# Reading a nanobody interface on a SPOR domain

The starting design was a 116-residue nanobody (VHH), modelled with all three of its CDR loops against a SPOR domain-containing protein from Brevundimonas. Every structure and binding effect described here was computed, and none was measured.

Target sequence: PAREPARTAARAPAGRWAVQVGAFRDEKVANDWLTELNRRFRTQFAAAERNVQTAGDWYRSRFTGLTETGAKSACEALAERRVTCMVIGPD

Starting design: QVQLVESGGGLVQPRGSLRLSCAASGFNFSSFEVSWYRQAPGKEREMVSTIVIGLGYTNYSDSVKGRFTISRDNAKNTVYLHMNSLKPEDTAVYYCNAQVFFKDPWGQGTQVTVSS

Here is the predicted structure of the unmutated complex.
């Protein structure tokens, strides 16, 4: 069966890896940080989804849907600009 | 390894001023929300002020708005709480906190005592 092409701009998850790039007490702030980093690091996060994970009193800013290599290279790029980044595996 | 160290507390008279420091080691503050909390004897720890370093956002509890200012010095990897117009009810142990590498480190605190 023919698949309708996703609007070529649709993001398909490439994997089950993620990166965490911050943690904040306010959900809007957690989302604002993801928006800022998505703008600054477009190449690294073009295929990623933006998610905020709630953990106790914290809202964790994450880019998800990355491959292992993609997550690791994204954190290397962020580290060069002194932005904290932690690779998160599938489990 | 990852530590936050508060300093700058002391005894001060009412309407006086004091500057607290929160110095980070083992990580860089630039991507984090850093908060000051305080806890007076017999009371729950309460938020005082927050800075989101990467976005430049600041926030203050109603009890300290207009009197306290939070700021940062990225070269020294330090966040400051500048406290003016101090009142006896500001007496507390002051703590800074941030979530770093899936950890939630707290320092040992610095005592601020406001009395004549």
């Amino acid at each position: 069966p023919a698949r309708e092409p996703a609007r070529t701009a649709a993001r398909a998850p490439a994997g089950r890896w993620a990166v965490q790039v911050g943690a904040f007490r306010d959900e809007k702030v957690a989302n604002d940080w993801l928006t800022e980093l998505n703008r600054r690091f477009r190449t690294q996060f073009a295929a990623a989804e933006r998610n905020v994970q709630t953990a106790g009193d914290w809202y964790r800013s994450r880019f998800t849907g990355l491959t292992e290599t993609g997550a690791k290279s994204a954190c290397e790029a962020l580290a060069e600009r002194r932005v904290t980044c932690m690779v998160i595996g599938p489990d | 390894q990852v530590q936050l160290v508060e300093s700058g507390g002391g005894l001060v008279q009412p309407r006086g001023s004091l500057r607290l420091s929160c110095a980070a080691s083992g990580f860089n503050f630039s991507s984090f929300e850093v908060s000051w909390y305080r806890q007076a004897p017999g009371k729950e720890r309460e938020m005082v002020s927050t800075i989101v370093i990467g976005l430049g956002y600041t926030n203050y509890s109603d009890s300290v708005k207009g009197r306290f200012t939070i700021s940062r010095d990225n070269a020294k990897n330090t966040v400051y709480l500048h406290m003016n117009s101090l009142k006896p009810e500001d007496t507390a142990v002051y703590y800074c906190n941030a979530q770093v590498f899936f950890k939630d480190p707290w320092g040992q605190g610095t005592q601020v005592t406001v009395s004549s």

Residues are numbered sequentially along each chain, without an antibody numbering scheme.

CDR1 reached target residues R82 to T84, with S30 and S31 hydrogen-bonding to their backbone, while its E33 lay against target F24 and R25. CDR2 covered a target helix through V52, L55 and Y57. CDR3 rested on the target's strands, with Q99 against A23 and W58, and F101 and F102 around M86. Framework residue Y37 hydrogen-bonded to target R25.

Each step made substitutions in the incumbent, the best design up to that point, and was compared with it.

## Step 1: S30W, Y57H and F102L

Predicted affinity following S30W, Y57H and F102L turned out lower. In the incumbent, S30 hydrogen-bonded to the backbone of target R82, Y57 lay on target V29 and hydrogen-bonded to D32, and F102 covered target M86 and I88. The variant could not be placed reliably. Added bulk at 30 or shorter reach at 57 and 102 might have been responsible, but the effects could not be separated.

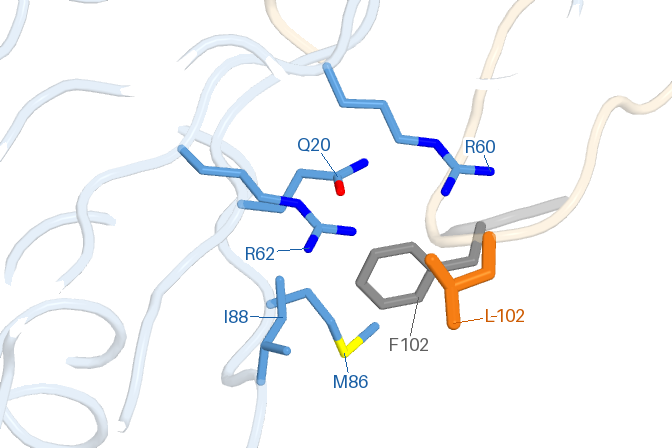
F102L overlaid on the earlier pose near target M86 and I88, with the old side chain gray, the new one orange and target residues blue. Each close-up shows one of several predicted models, with close polar atoms joined by dashes; a bond that most other predictions lack is treated as absent in the text.

## Step 2: G54L

The computed verdict on G54L was that binding worsened. G54, in CDR2, had only grazed target W33, and with leucine the model found no dependable arrangement. Glycine fits tight spaces and allows backbone angles that other residues resist, so the substitution may have crowded the site or strained the loop.

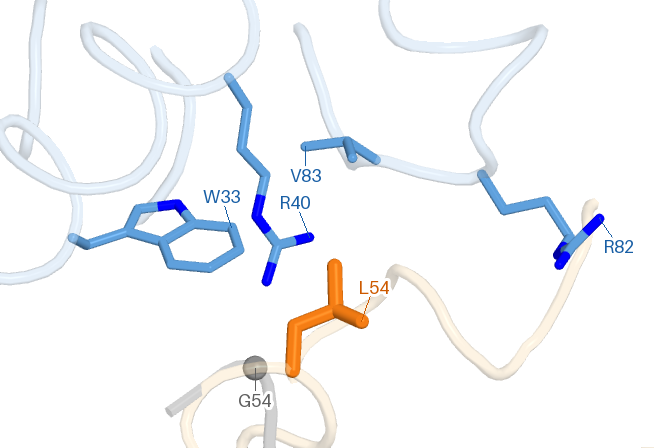
G54L with target W33, R40, R82 and V83.

## Step 3: Q99V

Modelled binding after Q99V was about the same, and the incumbent stayed. Valine kept the CDR3 glutamine's packing against target A23 and W58 but gave up its hydrogen bond to R60. That bond apparently mattered little, or a more hydrophobic side chain made up for it.

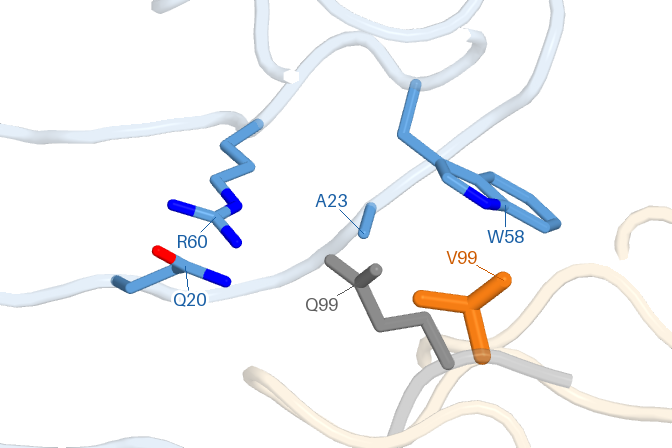
Q99V with target A23, W58 and R60.

## Step 4: D104E

It seemed that D104E was favorable to predicted binding, and the variant became the incumbent. The CDR3 aspartate had scarcely reached target W58. Glutamate packed against W58, hydrogen-bonded to it and formed a salt bridge with target R25. The charge was unchanged, so the likely advantage was reach: an extra methylene carried the carboxylate to its partners.

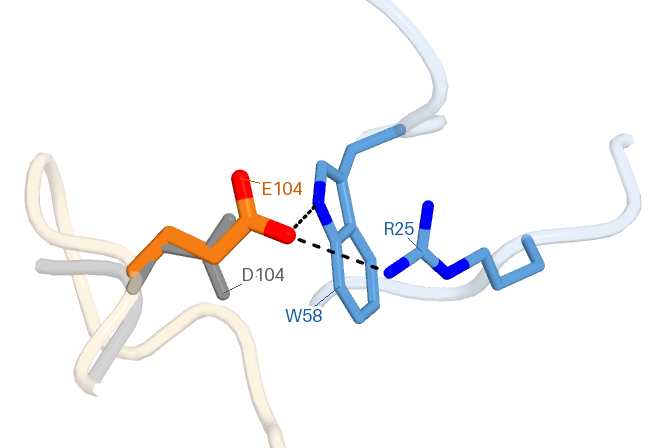
D104E with target R25 and W58.

## Step 5: G54I

In this binder, G54I sharply reduced predicted binding. Glycine's light touch on target W33 gave way to an uncertain placement of the nanobody. Isoleucine branches next to the backbone, which may make it even harder than leucine to accommodate in this part of CDR2.

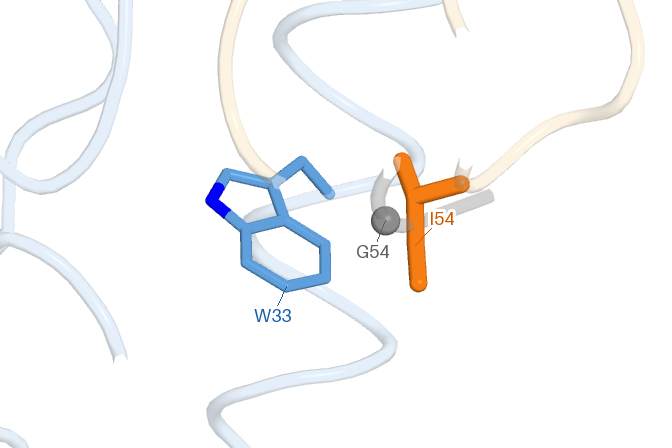
G54I with target W33.

## Step 6: L55Y

Computed affinity following L55Y turned out much lower. L55, in CDR2, had nestled against D32, W33 and E36 on the target helix, whereas the tyrosine variant had no trustworthy pose. A long, rigid aromatic side chain plausibly fitted that surface less well than leucine.

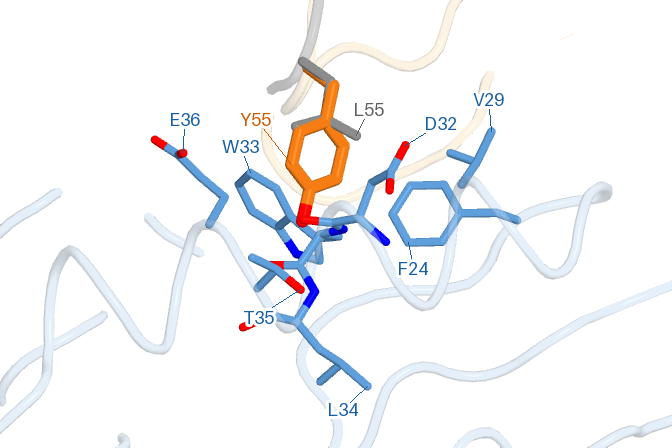
L55Y overlaid on the earlier pose near target D32, W33 and E36.

## Step 7: Q99E

For Q99E, the modelled verdict was weaker binding. In this incumbent, Q99 packed against target A23 and W58 and no longer hydrogen-bonded to R60. Glutamate left the complex poorly defined. Since it is nearly the same size as glutamine and valine had been tolerated, the probable cost was a charge on a largely nonpolar patch.

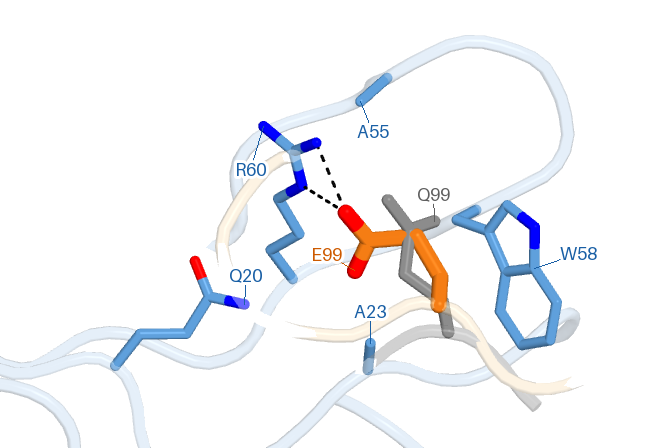
Q99E with target A23, W58 and R60.

## Step 8: S31L

Binding after S31L was predicted to be weaker. S31, in CDR1, sat against target W33 and T84 and hydrogen-bonded to the T84 backbone. No convincing pose emerged with leucine, which has no hydroxyl and may have been too large for so close an approach.

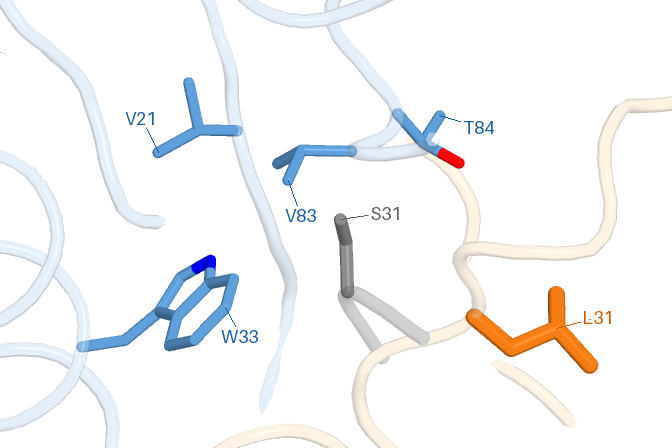
S31L overlaid on the earlier pose near target W33, V83 and T84.

## Step 9: E33R, Y57F and F102S

Together, E33R, Y57F and F102S appeared strongly unfavorable to computed binding. Binder E33 had lain against target F24 and R25, hydrogen-bonding to the backbone of A23 and R25. Y57 had bonded to target D32, and F102 had covered target R60, M86 and I88. The variant could not be positioned with confidence. It put a positive charge near target R25, removed the tyrosine hydroxyl and discarded an aromatic ring, any of which could have hurt.

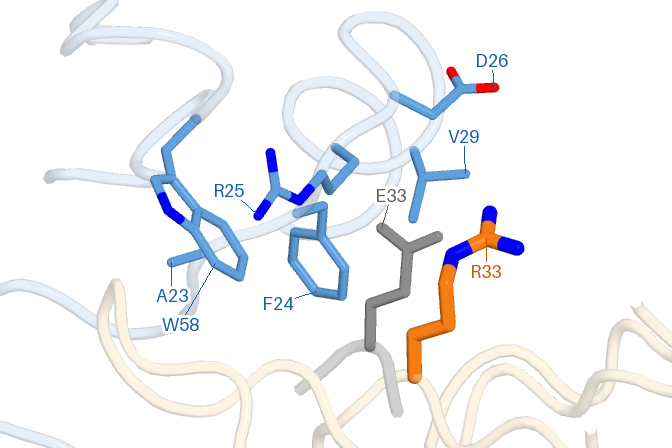
E33R with target A23, F24 and R25.

## Step 10: S30T

In this binder, S30T did not appreciably alter predicted binding, and serine was retained. The CDR1 serine's hydrogen bond to the backbone of target R82 gave way to a glancing contact with that residue, suggesting that the bond was dispensable.

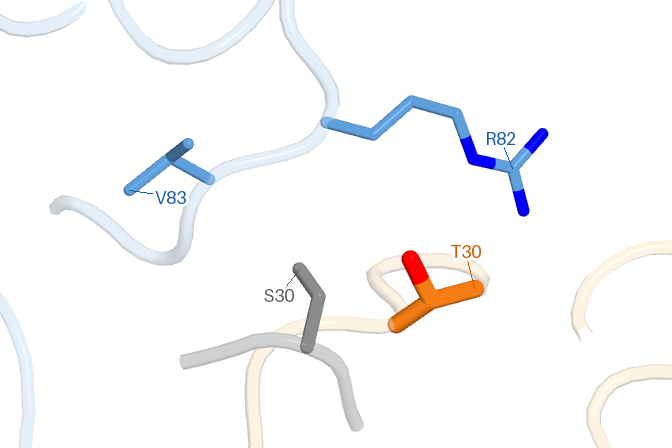
S30T with target R82 and V83.

## Step 11: N28D, S31T and Q99I

Modelled affinity following N28D, S31T and Q99I turned out higher, and all three entered the incumbent. In CDR1, N28 had made a backbone hydrogen bond to target T84, whereas D28 formed a salt bridge with target R82. T31 kept serine's contact with target W33 and its bond to the T84 backbone, while its other packing moved from T84 to V83.

In CDR3, I99 extended the packing on target A23 and W58 to F24 and R25, and the unchanged F101 gained contact with target Q20. Charge pairing and broader hydrophobic contact were both reasonable explanations, but this step could not apportion the credit.

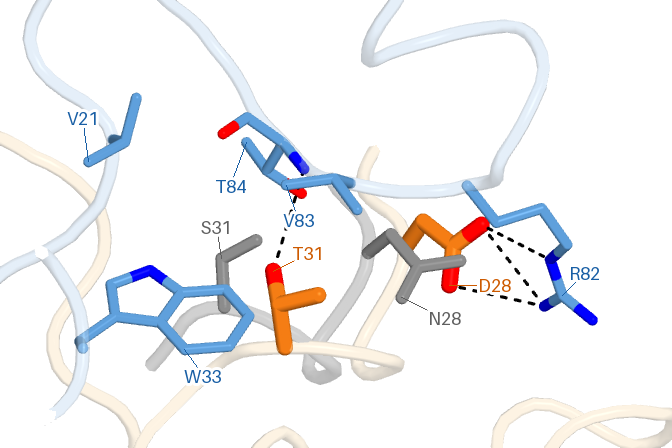
S31T and N28D with target W33, R82, V83 and T84.

## Step 12: T31S

The computed verdict on T31S was that binding held roughly steady, so threonine stayed. Serine only brushed target V21, F24, W33, V83 and T84, where threonine had packed firmly and bonded to the T84 backbone. Because this reversal cost so little, the previous gain probably owed more to D28, I99 or both.

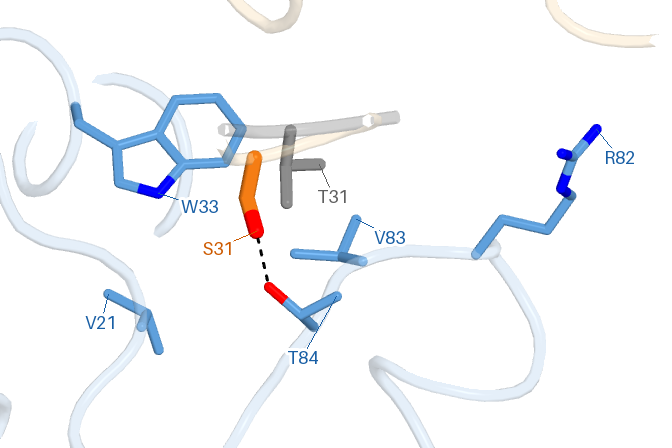
T31S with target V21, W33, V83 and T84.

## Step 13: E104W

Predicted binding after E104W was far weaker. E104 had been salt-bridged to target R25 and packed against W58, and with tryptophan no reliable complex was found. The substitution removed the negative charge and added a bulky ring, reinforcing the inference that this site suited a long acidic side chain.

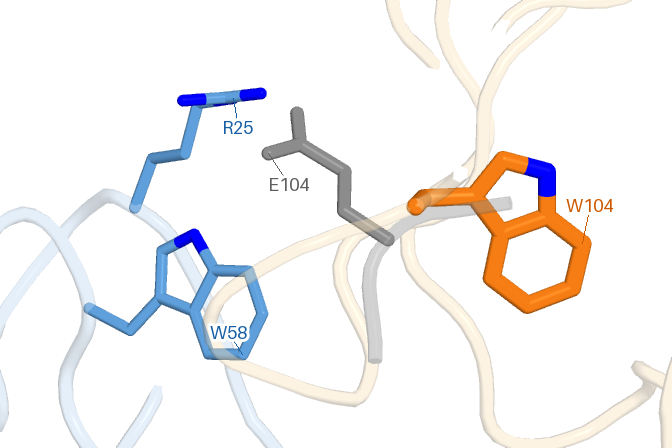
E104W overlaid on the earlier pose near target R25 and W58.

## Step 14: E33L

It seemed that E33L was highly unfavorable to modelled binding. Binder E33 had rested on target F24 and hydrogen-bonded to the backbone of R25, and the leucine variant lacked a credible pose. Leucine can pack against an aromatic ring, but its side chain cannot accept a hydrogen bond. Neither can arginine's, tried in step 9, so the carboxylate was probably important.

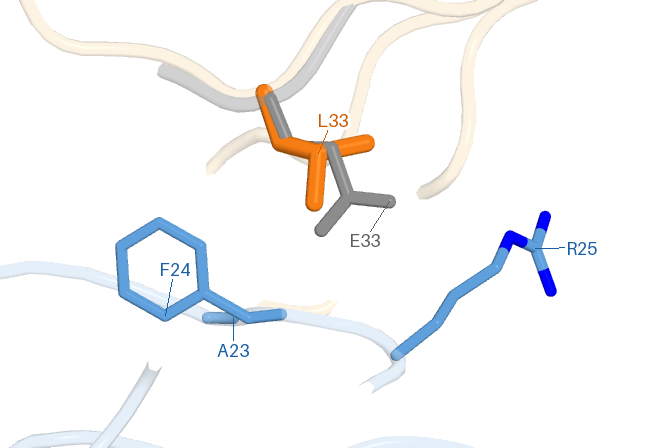
E33L overlaid on the earlier pose near target A23, F24 and R25.

## Step 15: F32L

In this binder, F32L greatly boosted predicted binding and was carried forward. Leucine packed against target T84 just as phenylalanine had, and nearby binder S30 gained packing on target R82. The smaller side chain may have let CDR1 settle more comfortably, although these modest contact changes did not explain the size of the gain.

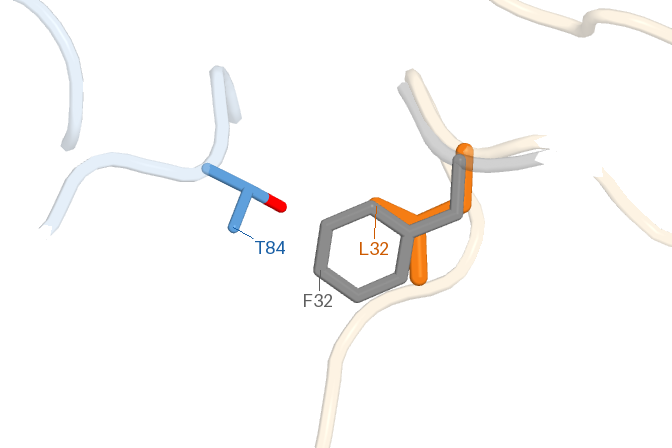
F32L with target T84.

## Step 16: I99W

Computed affinity following I99W turned out far lower. I99 had fitted among target A23, F24, R25 and W58, but the tryptophan variant's position was uncertain. With glutamine, valine and isoleucine all accommodated here, the large indole ring most likely exceeded the available space.

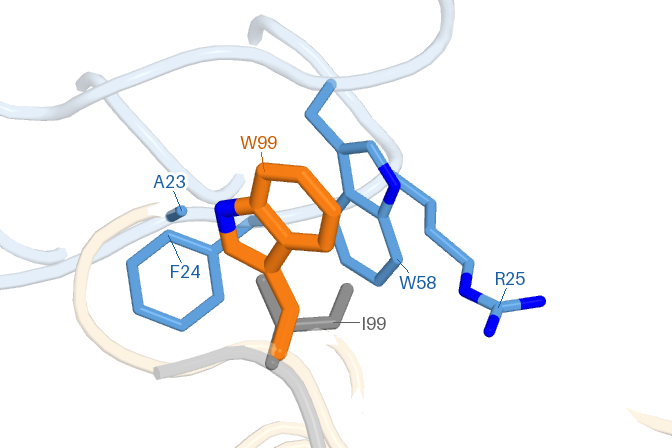
I99W with target A23, F24, R25 and W58.

## Step 17: L55Y

For L55Y in the updated incumbent, the predicted verdict was much weaker binding. Leucine had still been lying against target D32, W33 and E36, and tyrosine again yielded no dependable pose. The repeat of step 6 suggested a local mismatch that gains elsewhere could not offset.

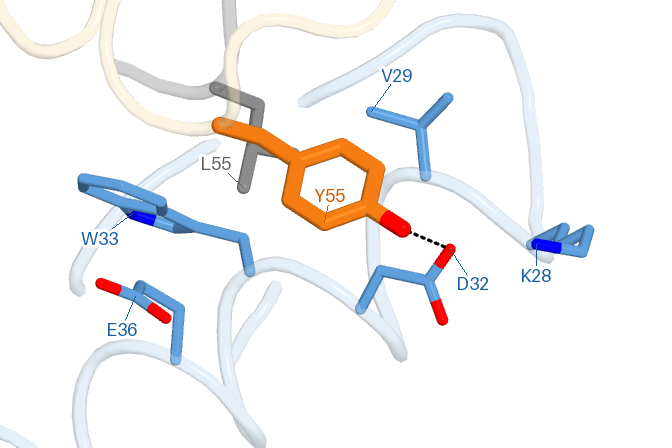
L55Y with target D32, W33 and E36.

## The resulting design

The best design came from step 15 and carried N28D, S31T, F32L, Q99I and D104E. It was predicted to bind far better than the start, with a confidently modelled interface.

Final design: QVQLVESGGGLVQPRGSLRLSCAASGFDFSTLEVSWYRQAPGKEREMVSTIVIGLGYTNYSDSVKGRFTISRDNAKNTVYLHMNSLKPEDTAVYYCNAIVFFKEPWGQGTQVTVSS

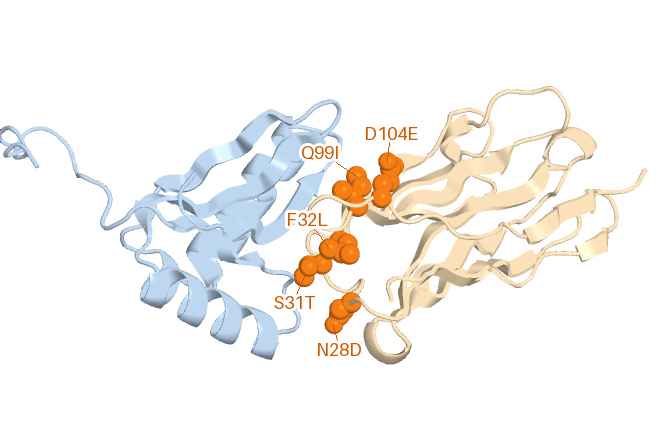
The whole final complex, with the target pale blue, the binder pale orange and side chains that differ from the start as orange spheres.

## What this target wants from a binder

The predictions favored acidic side chains near the target's loop arginines. Binder E104 reached R25 where aspartate fell short, and E33 bonded to the R25 backbone. Binder D28 paired with target R82, although it was never tested alone.

They also favored moderately sized hydrophobic side chains: leucine at binder position 32 against target T84, leucine at 55 on the helix, and isoleucine at 99 against A23, F24 and W58, though the last was introduced only in combination. Serine or threonine served at binder positions 30 and 31, and glycine remained the choice at 54. Binder V52 and Y57 on the helix, and F101 and F102 around target M86, completed the main interface, but their individual contributions were not isolated.

The predictions argued against large aromatics at binder positions 55, 99 and 104, bulky aliphatic side chains at 31 and 54, a negative charge at 99, and loss of the carboxylate at 33.